Substitutions in a minibinder against tropomyosin

The target was tropomyosin from Mortierellaceae, possibly a single domain of the protein.

Target sequence: MEAFKKKLETTRAEADAALTRAETAERDLAAVKAEVAAKEEAALELQDKITRLEGELEVAENGDSDSKAKVRELELKAEELERRARALEQDNNALEAKVSEMEEKHIKVQEDLRGIMDMDV

Starting minibinder, 89 residues: SPELEALLAKPDGSRSTDELIRLSFLLGEHIGELRAAIFRNKQKEVEIPDQASDAKERAIEEAAGRPLTPEEQARHAAVKAAQREAILQ

Folding the sequences together gives this model.
Amino acid sequence: MEAFKKKLETTRAEADAALTRAETAERDLAAVKAEVAAKEEAALELQDKITRLEGELEVAENGDSDSKAKVRELELKAEELERRARALEQDNNALEAKVSEMEEKHIKVQEDLRGIMDMDV
Amino acid sequence: SPELEALLAKPDGSRSTDELIRLSFLLGEHIGELRAAIFRNKQKEVEIPDQASDAKERAIEEAAGRPLTPEEQARHAAVKAAQREAILQ
């Protein structure tokens, strides 16, 4: 009677221990599954952010290229206008030299006329 | 003018009084025409550098991605004023 009762208590204790191990294993598995799900969600969020940032970078690079093209066009326009201004300056220098030459000739003609007018004959 | 050139080509002392009077008139007229041409070119010389300076200013604004500061604008205006004064002397 006593040996049978002790065997029953031992069998019940082993069953309770196995149940406890099973419950612990189930909780541990659930915790690991929750952690994996959280990391998968975080990875997806980071991937979406990377995709958005790559799109924004492409738009910014295209805008920067357009601005550089506009700057180059404006610089070329300024250079051409400066060339035209230098050509006009050269033309004016030539015209001023011609004016000086003609003024010298005009003064000589006026002196010749004044000399004639000063003659008594 | 062919008449002016012909009278200028004559040797010194070979011109009649009437030729000297005519030459004096033609020289005065030609000098006036040349000075008018210089004046028109100087007006263009002021306009073209102003346009070139404005194109450079717009290029600087585009490269910066912002409007010029009041200090930058004042420097640009001072450069334009100095260029205009130098041309019109």

All structures and binding outcomes described here were predicted by a model, and none was measured.

Design 1 introduced L23I/K44R/A59G into the binder's second helix and was predicted to bind more weakly than the start, which remained the running best. Binder L23, K44 and A59 had rested against target V109, L88 and L74, respectively. The variant could not be placed reliably, so its contacts were unknown. Glycine and β-branched isoleucine favor helices less than the residues they replaced and may have destabilized this one.

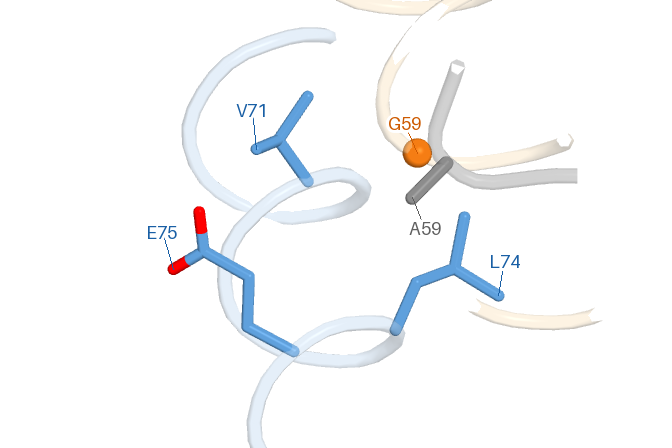
Binder A59G near target V71, L74 and E75, with the old side chain gray, the new one orange and target residues blue. Each close-up shows one of several predicted models, with close polar atoms joined by dashes; the description keeps to bonds found in a majority of the models.

Design 2, L23W/K44I/R58N, was less likely to bind than the start, by the model, and was dropped. The replaced side chains had met target V109, L88 and L74, and no dependable complex emerged without them. Tryptophan may have been too bulky, or isoleucine and asparagine too short to reach their partners.

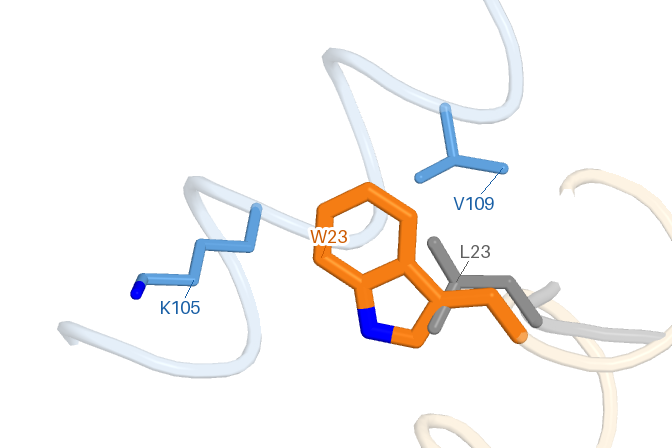
Binder L23W with target K105 and V109.

Design 3, L23F/H30Y, was predicted to bind more tightly and became the running best. Both second-helix positions kept their partners, with F23 against target V109 and Y30 against target M102. Binder L8 and L27 also gained contact with that methionine. The larger aromatic side chains plausibly covered this hydrophobic stretch better, although their separate contributions were unresolved.

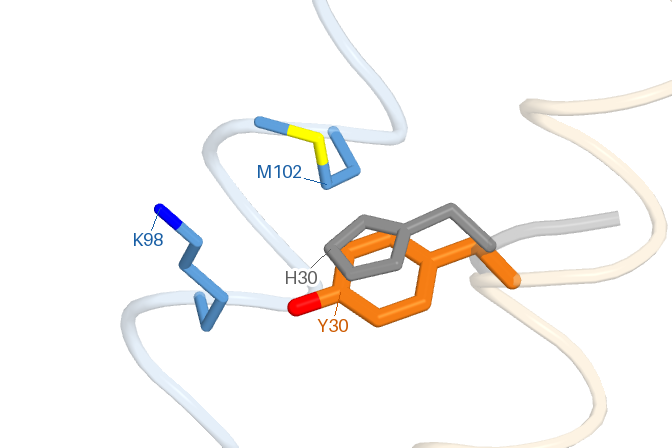
Binder H30Y with target K98 and M102.

Design 4 added E45L/I48T/A52I further along the same helix. It was more likely to bind, by the model, and all three substitutions were carried forward. Binder L45 gave up the glutamate's hydrogen bond to the backbone of target E89 but packed against A85 as well as L88 and E89. Binder T48 retained target L81 and A85, while I52 reached target E82 in addition to L81. More nonpolar contact, and removal of an acid beside target E89, may have outweighed the packing lost by binder P49 and A55.

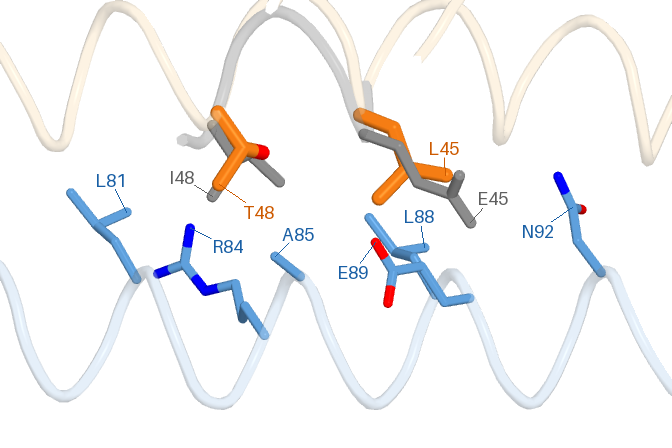
Binder E45L/I48T with target L81, A85, L88 and E89.

Design 5 carried the single substitution S24N, was predicted to bind more tightly, and became the running best. At this second-helix site, asparagine preserved serine's hydrogen bonding to target H106 and added packing against V109 and L113, suggesting that a somewhat larger polar residue filled the space better. The binder also shifted, so that its E62 formed a salt bridge with target K70 and its I21 left target L113.

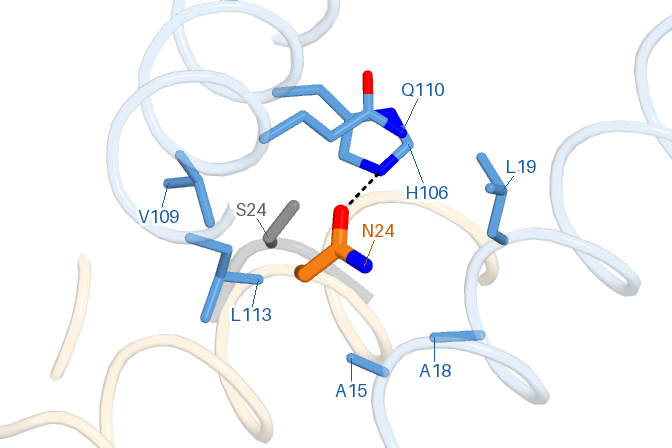
Binder S24N with target H106, V109 and L113, the old binder superimposed on the new pose.

With I31V/D50E, design 6 was predicted to bind much more weakly than design 5. Binder I31 had spanned target M102, E103 and H106, whereas valine reached only M102, and in the shifted pose binder L27 lost that methionine. Binder D50 had touched target L46, but E50 found no stable partner. Thinner packing around position 31 was a likely cause, though it was not tested alone.

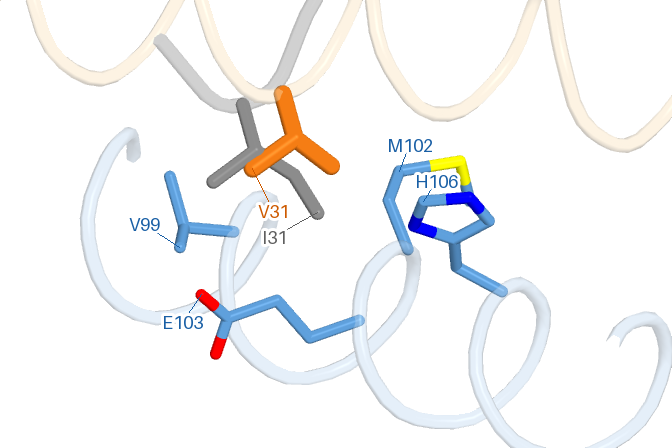
Binder I31V with target V99, M102, E103 and H106.

Design 7, L8I/I52K/A64M, was far less likely to bind, by the model. Binder I8 in the first helix kept target M102 and K105, and position 64 stayed off the interface. Binder K52 exchanged isoleucine's packing against target I50, L81 and E82 for contact with A78 and a salt bridge to E82. The charge pair may have been poor compensation for the lost hydrophobic cover.

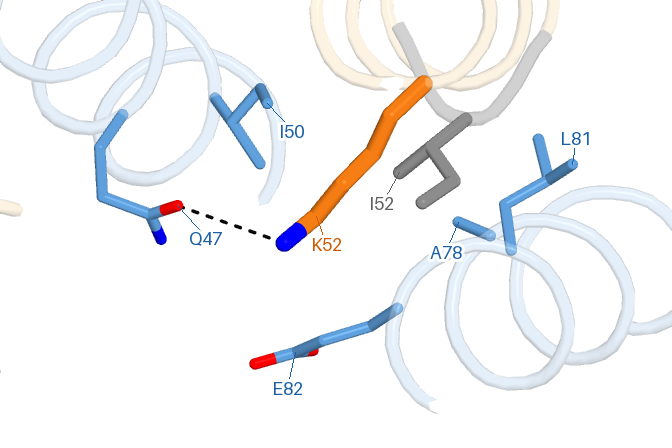
Binder I52K with target I50, A78, L81 and E82.

Design 8, L68I/A77Y/R84K, was about as likely to bind as design 5, by the model, and was not retained. Binder L68, in a loop, had only grazed target E56, and positions 77 and 84 in the third helix had no lasting partners. Although the pose moved, none of the new side chains engaged the target.

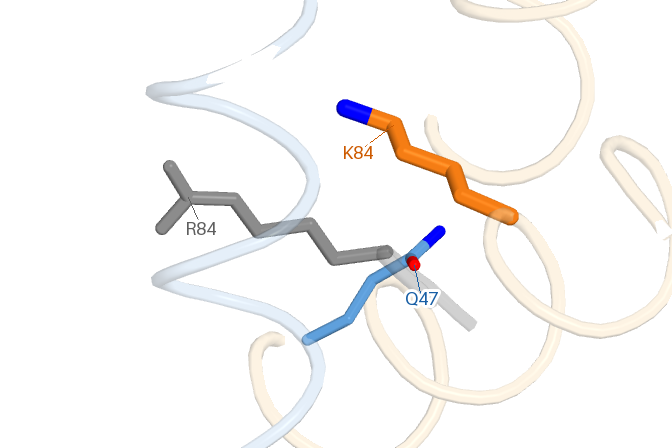
Binder R84K with target Q47, the old binder superimposed on the new pose.

For design 9, F23R/Q43R/E62D, the prediction was much weaker binding, and no reliable placement was found. Binder F23 had covered target V109, E62 had paired with target K70, and Q43 had brushed target K39. Arginine probably suited neither the nonpolar valine nor the positive K39, and aspartate may have been too short to maintain the salt bridge.

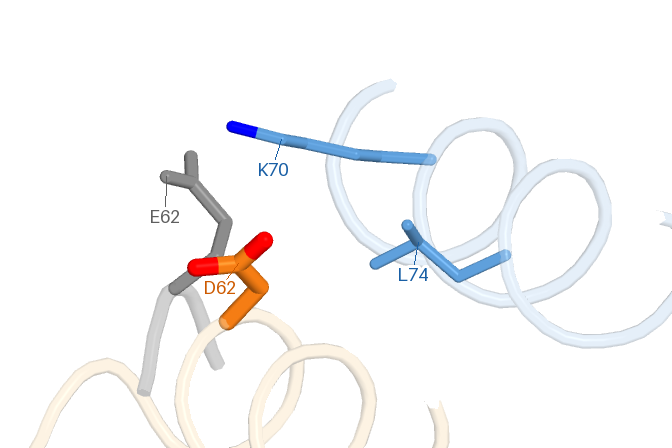
Binder E62D with target K70 and L74.

Design 10, E29K/V46I/V79T, was predicted to bind about as tightly as the running best, which stayed in place. Binder positions 29 and 79 had no consistent partners before or after. Position 46 lost target K39, and binder E62 lost its salt bridge to target K70 as the pose shifted, suggesting that neither interaction was essential.

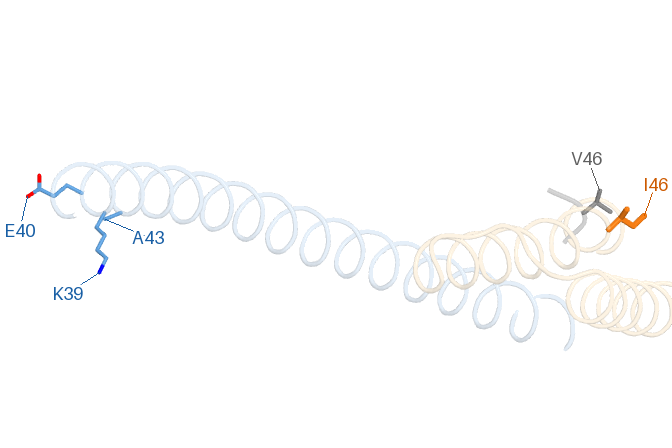
Binder V46I with target K39, E40 and A43.

Design 11 combined N24L/E29R/A55P and was much less likely to bind, by the model. Binder L24 packed broadly, including against target H106, V109, Q110 and L113, but no longer hydrogen-bonded to H106. Binder P55 pressed on target L74, which alanine had only skimmed, and R29 remained unengaged. The missing hydrogen bonds, a proline within the second helix, or both could have accounted for the decline.

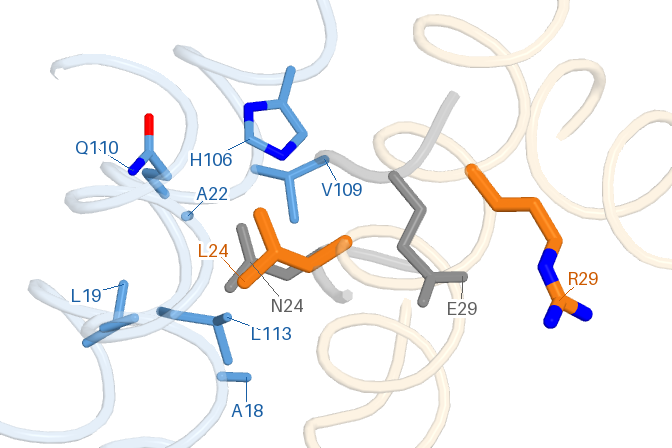
Binder N24L/E29R with target H106, V109, Q110 and L113.

Design 12, T17L/L27H/Q83N, was predicted to bind far more weakly and yielded no trustworthy complex. Binder T17 had contacted target I116, and Q83 had lain outside the interface. Binder L27 had nestled among target M102, K105 and H106, where the more polar histidine may have been a poor substitute for leucine.

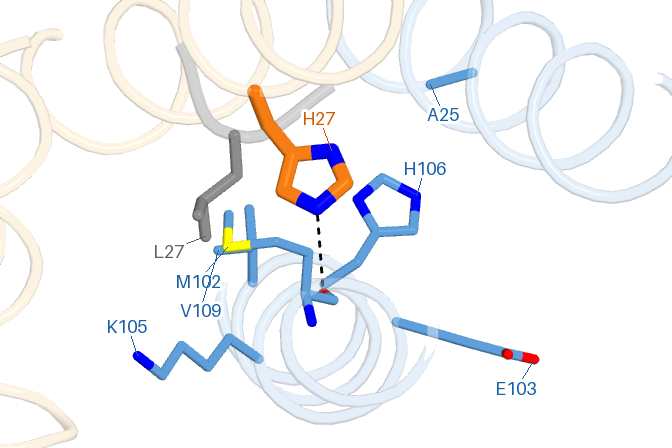
Binder L27H with target M102, K105 and H106.

By the model, design 13, L27Y/K42R/A55E, was far less likely to bind. Its pose was too uncertain to assign contacts. Binder K42 had lain against target V36 and A55 near target L74, so either change could have contributed. Together with design 12, however, the result hinted that the space around binder L27 accepted polar rings poorly.

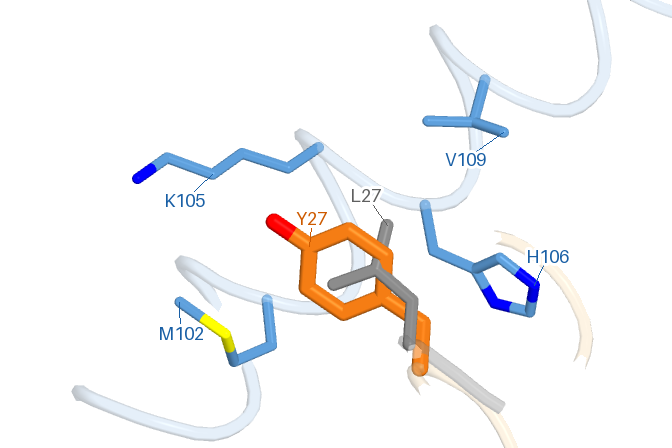
Binder L27Y with target M102, K105, H106 and V109.

Design 14, P49L/L68I/E72R, was predicted to bind more tightly and replaced design 5 as the running best. Binder P49 had made only glancing contacts, L49 merely brushed target A85, and neither I68 in the loop nor R72 in the third helix held a partner. As the pose shifted, binder E62 traded its salt bridge with target K70 for hydrogen bonds to S67. The substituted residues' own contacts did not explain the gain, but removing proline may have made the second helix more regular.

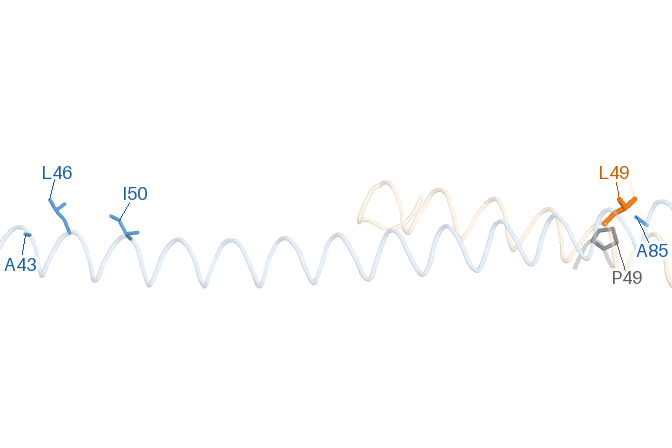
Binder P49L with target A43, L46, I50 and A85.

Design 15, T17V/R58K/Q83R, left predicted binding essentially unchanged from design 14 and was set aside. Binder V17 settled more closely against target I116, and K58 kept target L74 without arginine's close approach to the like-charged K77. Binder R83 gained a salt bridge to target D48. These apparently favorable contacts did not account for the flat result.

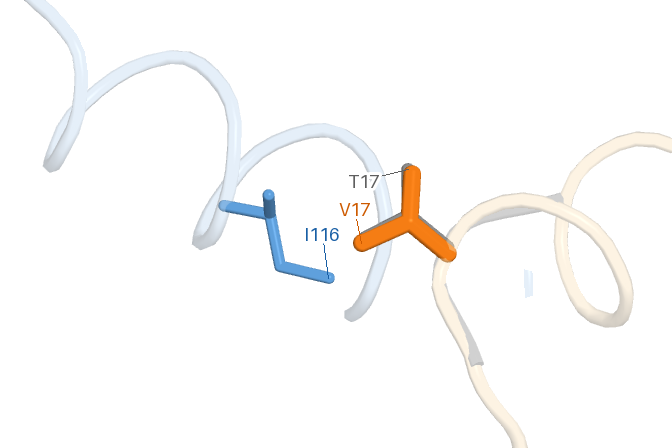
Binder T17V with target I116, the old binder superimposed on the new pose.

Design 16, Y30R/A59F, was predicted to bind much more weakly. Binder R30 scarcely reached target M102, which tyrosine had covered. Binder F59 contacted target V71 as well as L74, but the pose moved and binder E62 lost its hold on target S67. Exposure of the methionine or crowding by phenylalanine may have outweighed a new salt bridge between binder D12 and target K108.

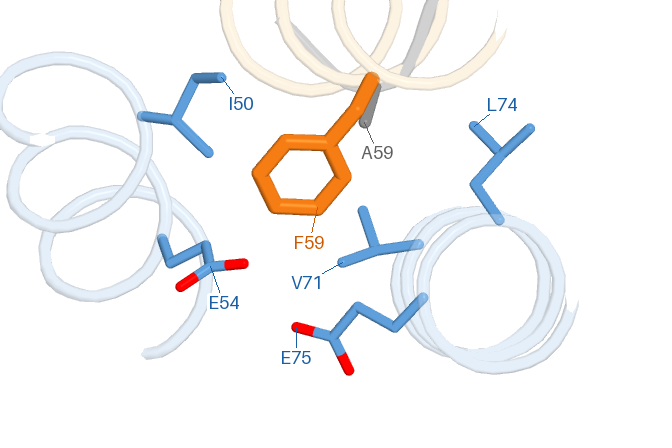
Binder A59F with target V71, L74 and E75, the old binder superimposed on the new pose.

Design 17, K56R/I68F, was about as likely to bind as the running best, by the model, and was not kept. Binder R56 lost lysine's packing against target A78 but preserved the salt bridge to E82, suggesting that either positive residue could serve. In the binder loop, F68 made only slight contact with target T51.

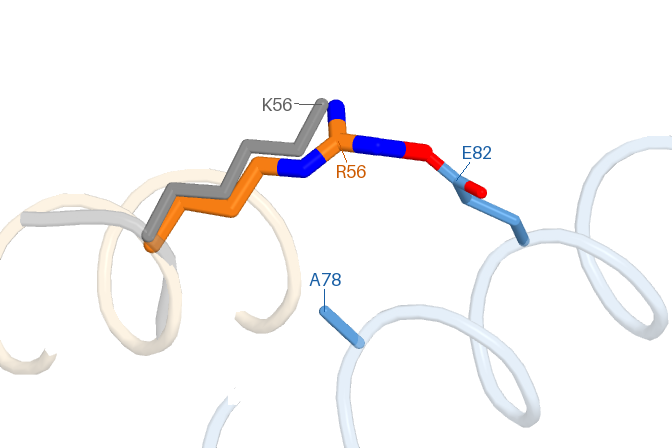
Binder K56R with target A78 and E82, the old binder superimposed on the new pose.

With S16T/R58K, design 18 was predicted to bind about as tightly as design 14. Binder loop position 16 remained unengaged, while L20 gained contact with target D112. Binder K58 again retained target L74 and avoided K77, so the repulsion relieved here and in design 15 was probably minor.

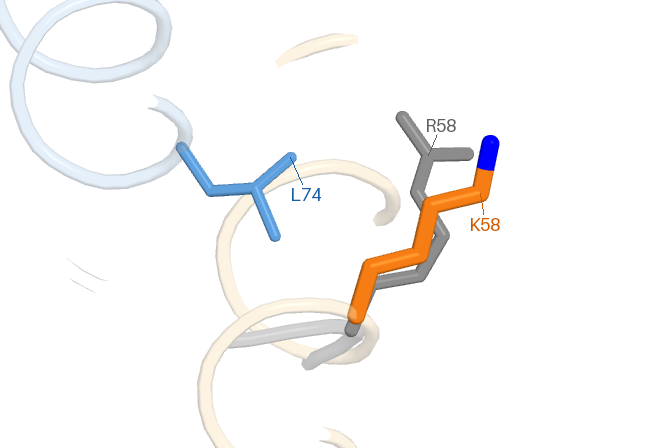
Binder R58K with target L74, the old binder superimposed on the new pose.

Design 19, Y30H/I52V/K80R, was no more or less likely to bind, by the model, and was not adopted. Binder H30 still met target M102, V52 still met target L81 and E82, and position 80 had no partner. Some contacts were exchanged elsewhere, but the smaller side chains appeared to preserve the packing that mattered.

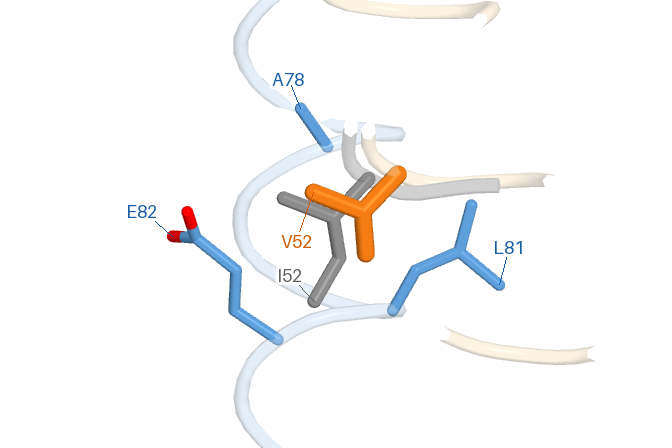
Binder I52V with target A78, L81 and E82, the old binder superimposed on the new pose.

Design 14 was the best overall. It carried L23F/S24N/H30Y/E45L/I48T/P49L/A52I/L68I/E72R and was predicted to bind much more tightly than the start.

Final sequence: SPELEALLAKPDGSRSTDELIRFNFLLGEYIGELRAAIFRNKQKLVETLDQISDAKERAIEEAAGRPITPERQARHAAVKAAQREAILQ

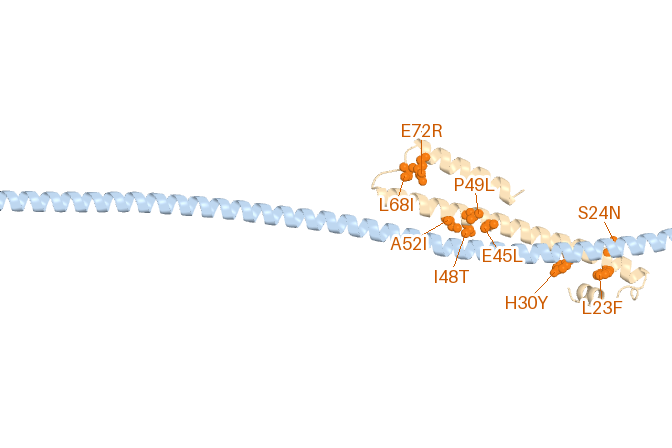
The final complex, with the target pale blue, the binder pale orange and side chains that differ from the start as orange spheres.

Overall, the predictions favored a long binder helix laying a mostly hydrophobic stripe along the target from S67 to L113. Around target M102 to V109, they favored aliphatic L27 and I31 on the binder, flanked by rings at 23 and 30, with asparagine at 24 to combine packing with hydrogen bonds to target H106. Binder L34, R35, I38 and N41 continued the interface but were never varied. Against target L81 to E89, the preferred binder had nonpolar residues at 45 and 52 and a positive residue at 56 for target E82. It kept a small alanine at 59 against target L74 and glutamate at 62 near target S67 and K70.

The predictions disfavored designs with positive charges at binder positions 23, 30 or 52, polar rings at 27, a shorter side chain at 31, leucine at 24, glycine or phenylalanine at 59, or proline within the binding helix. Because these substitutions came in groups, each individual liability remained an inference.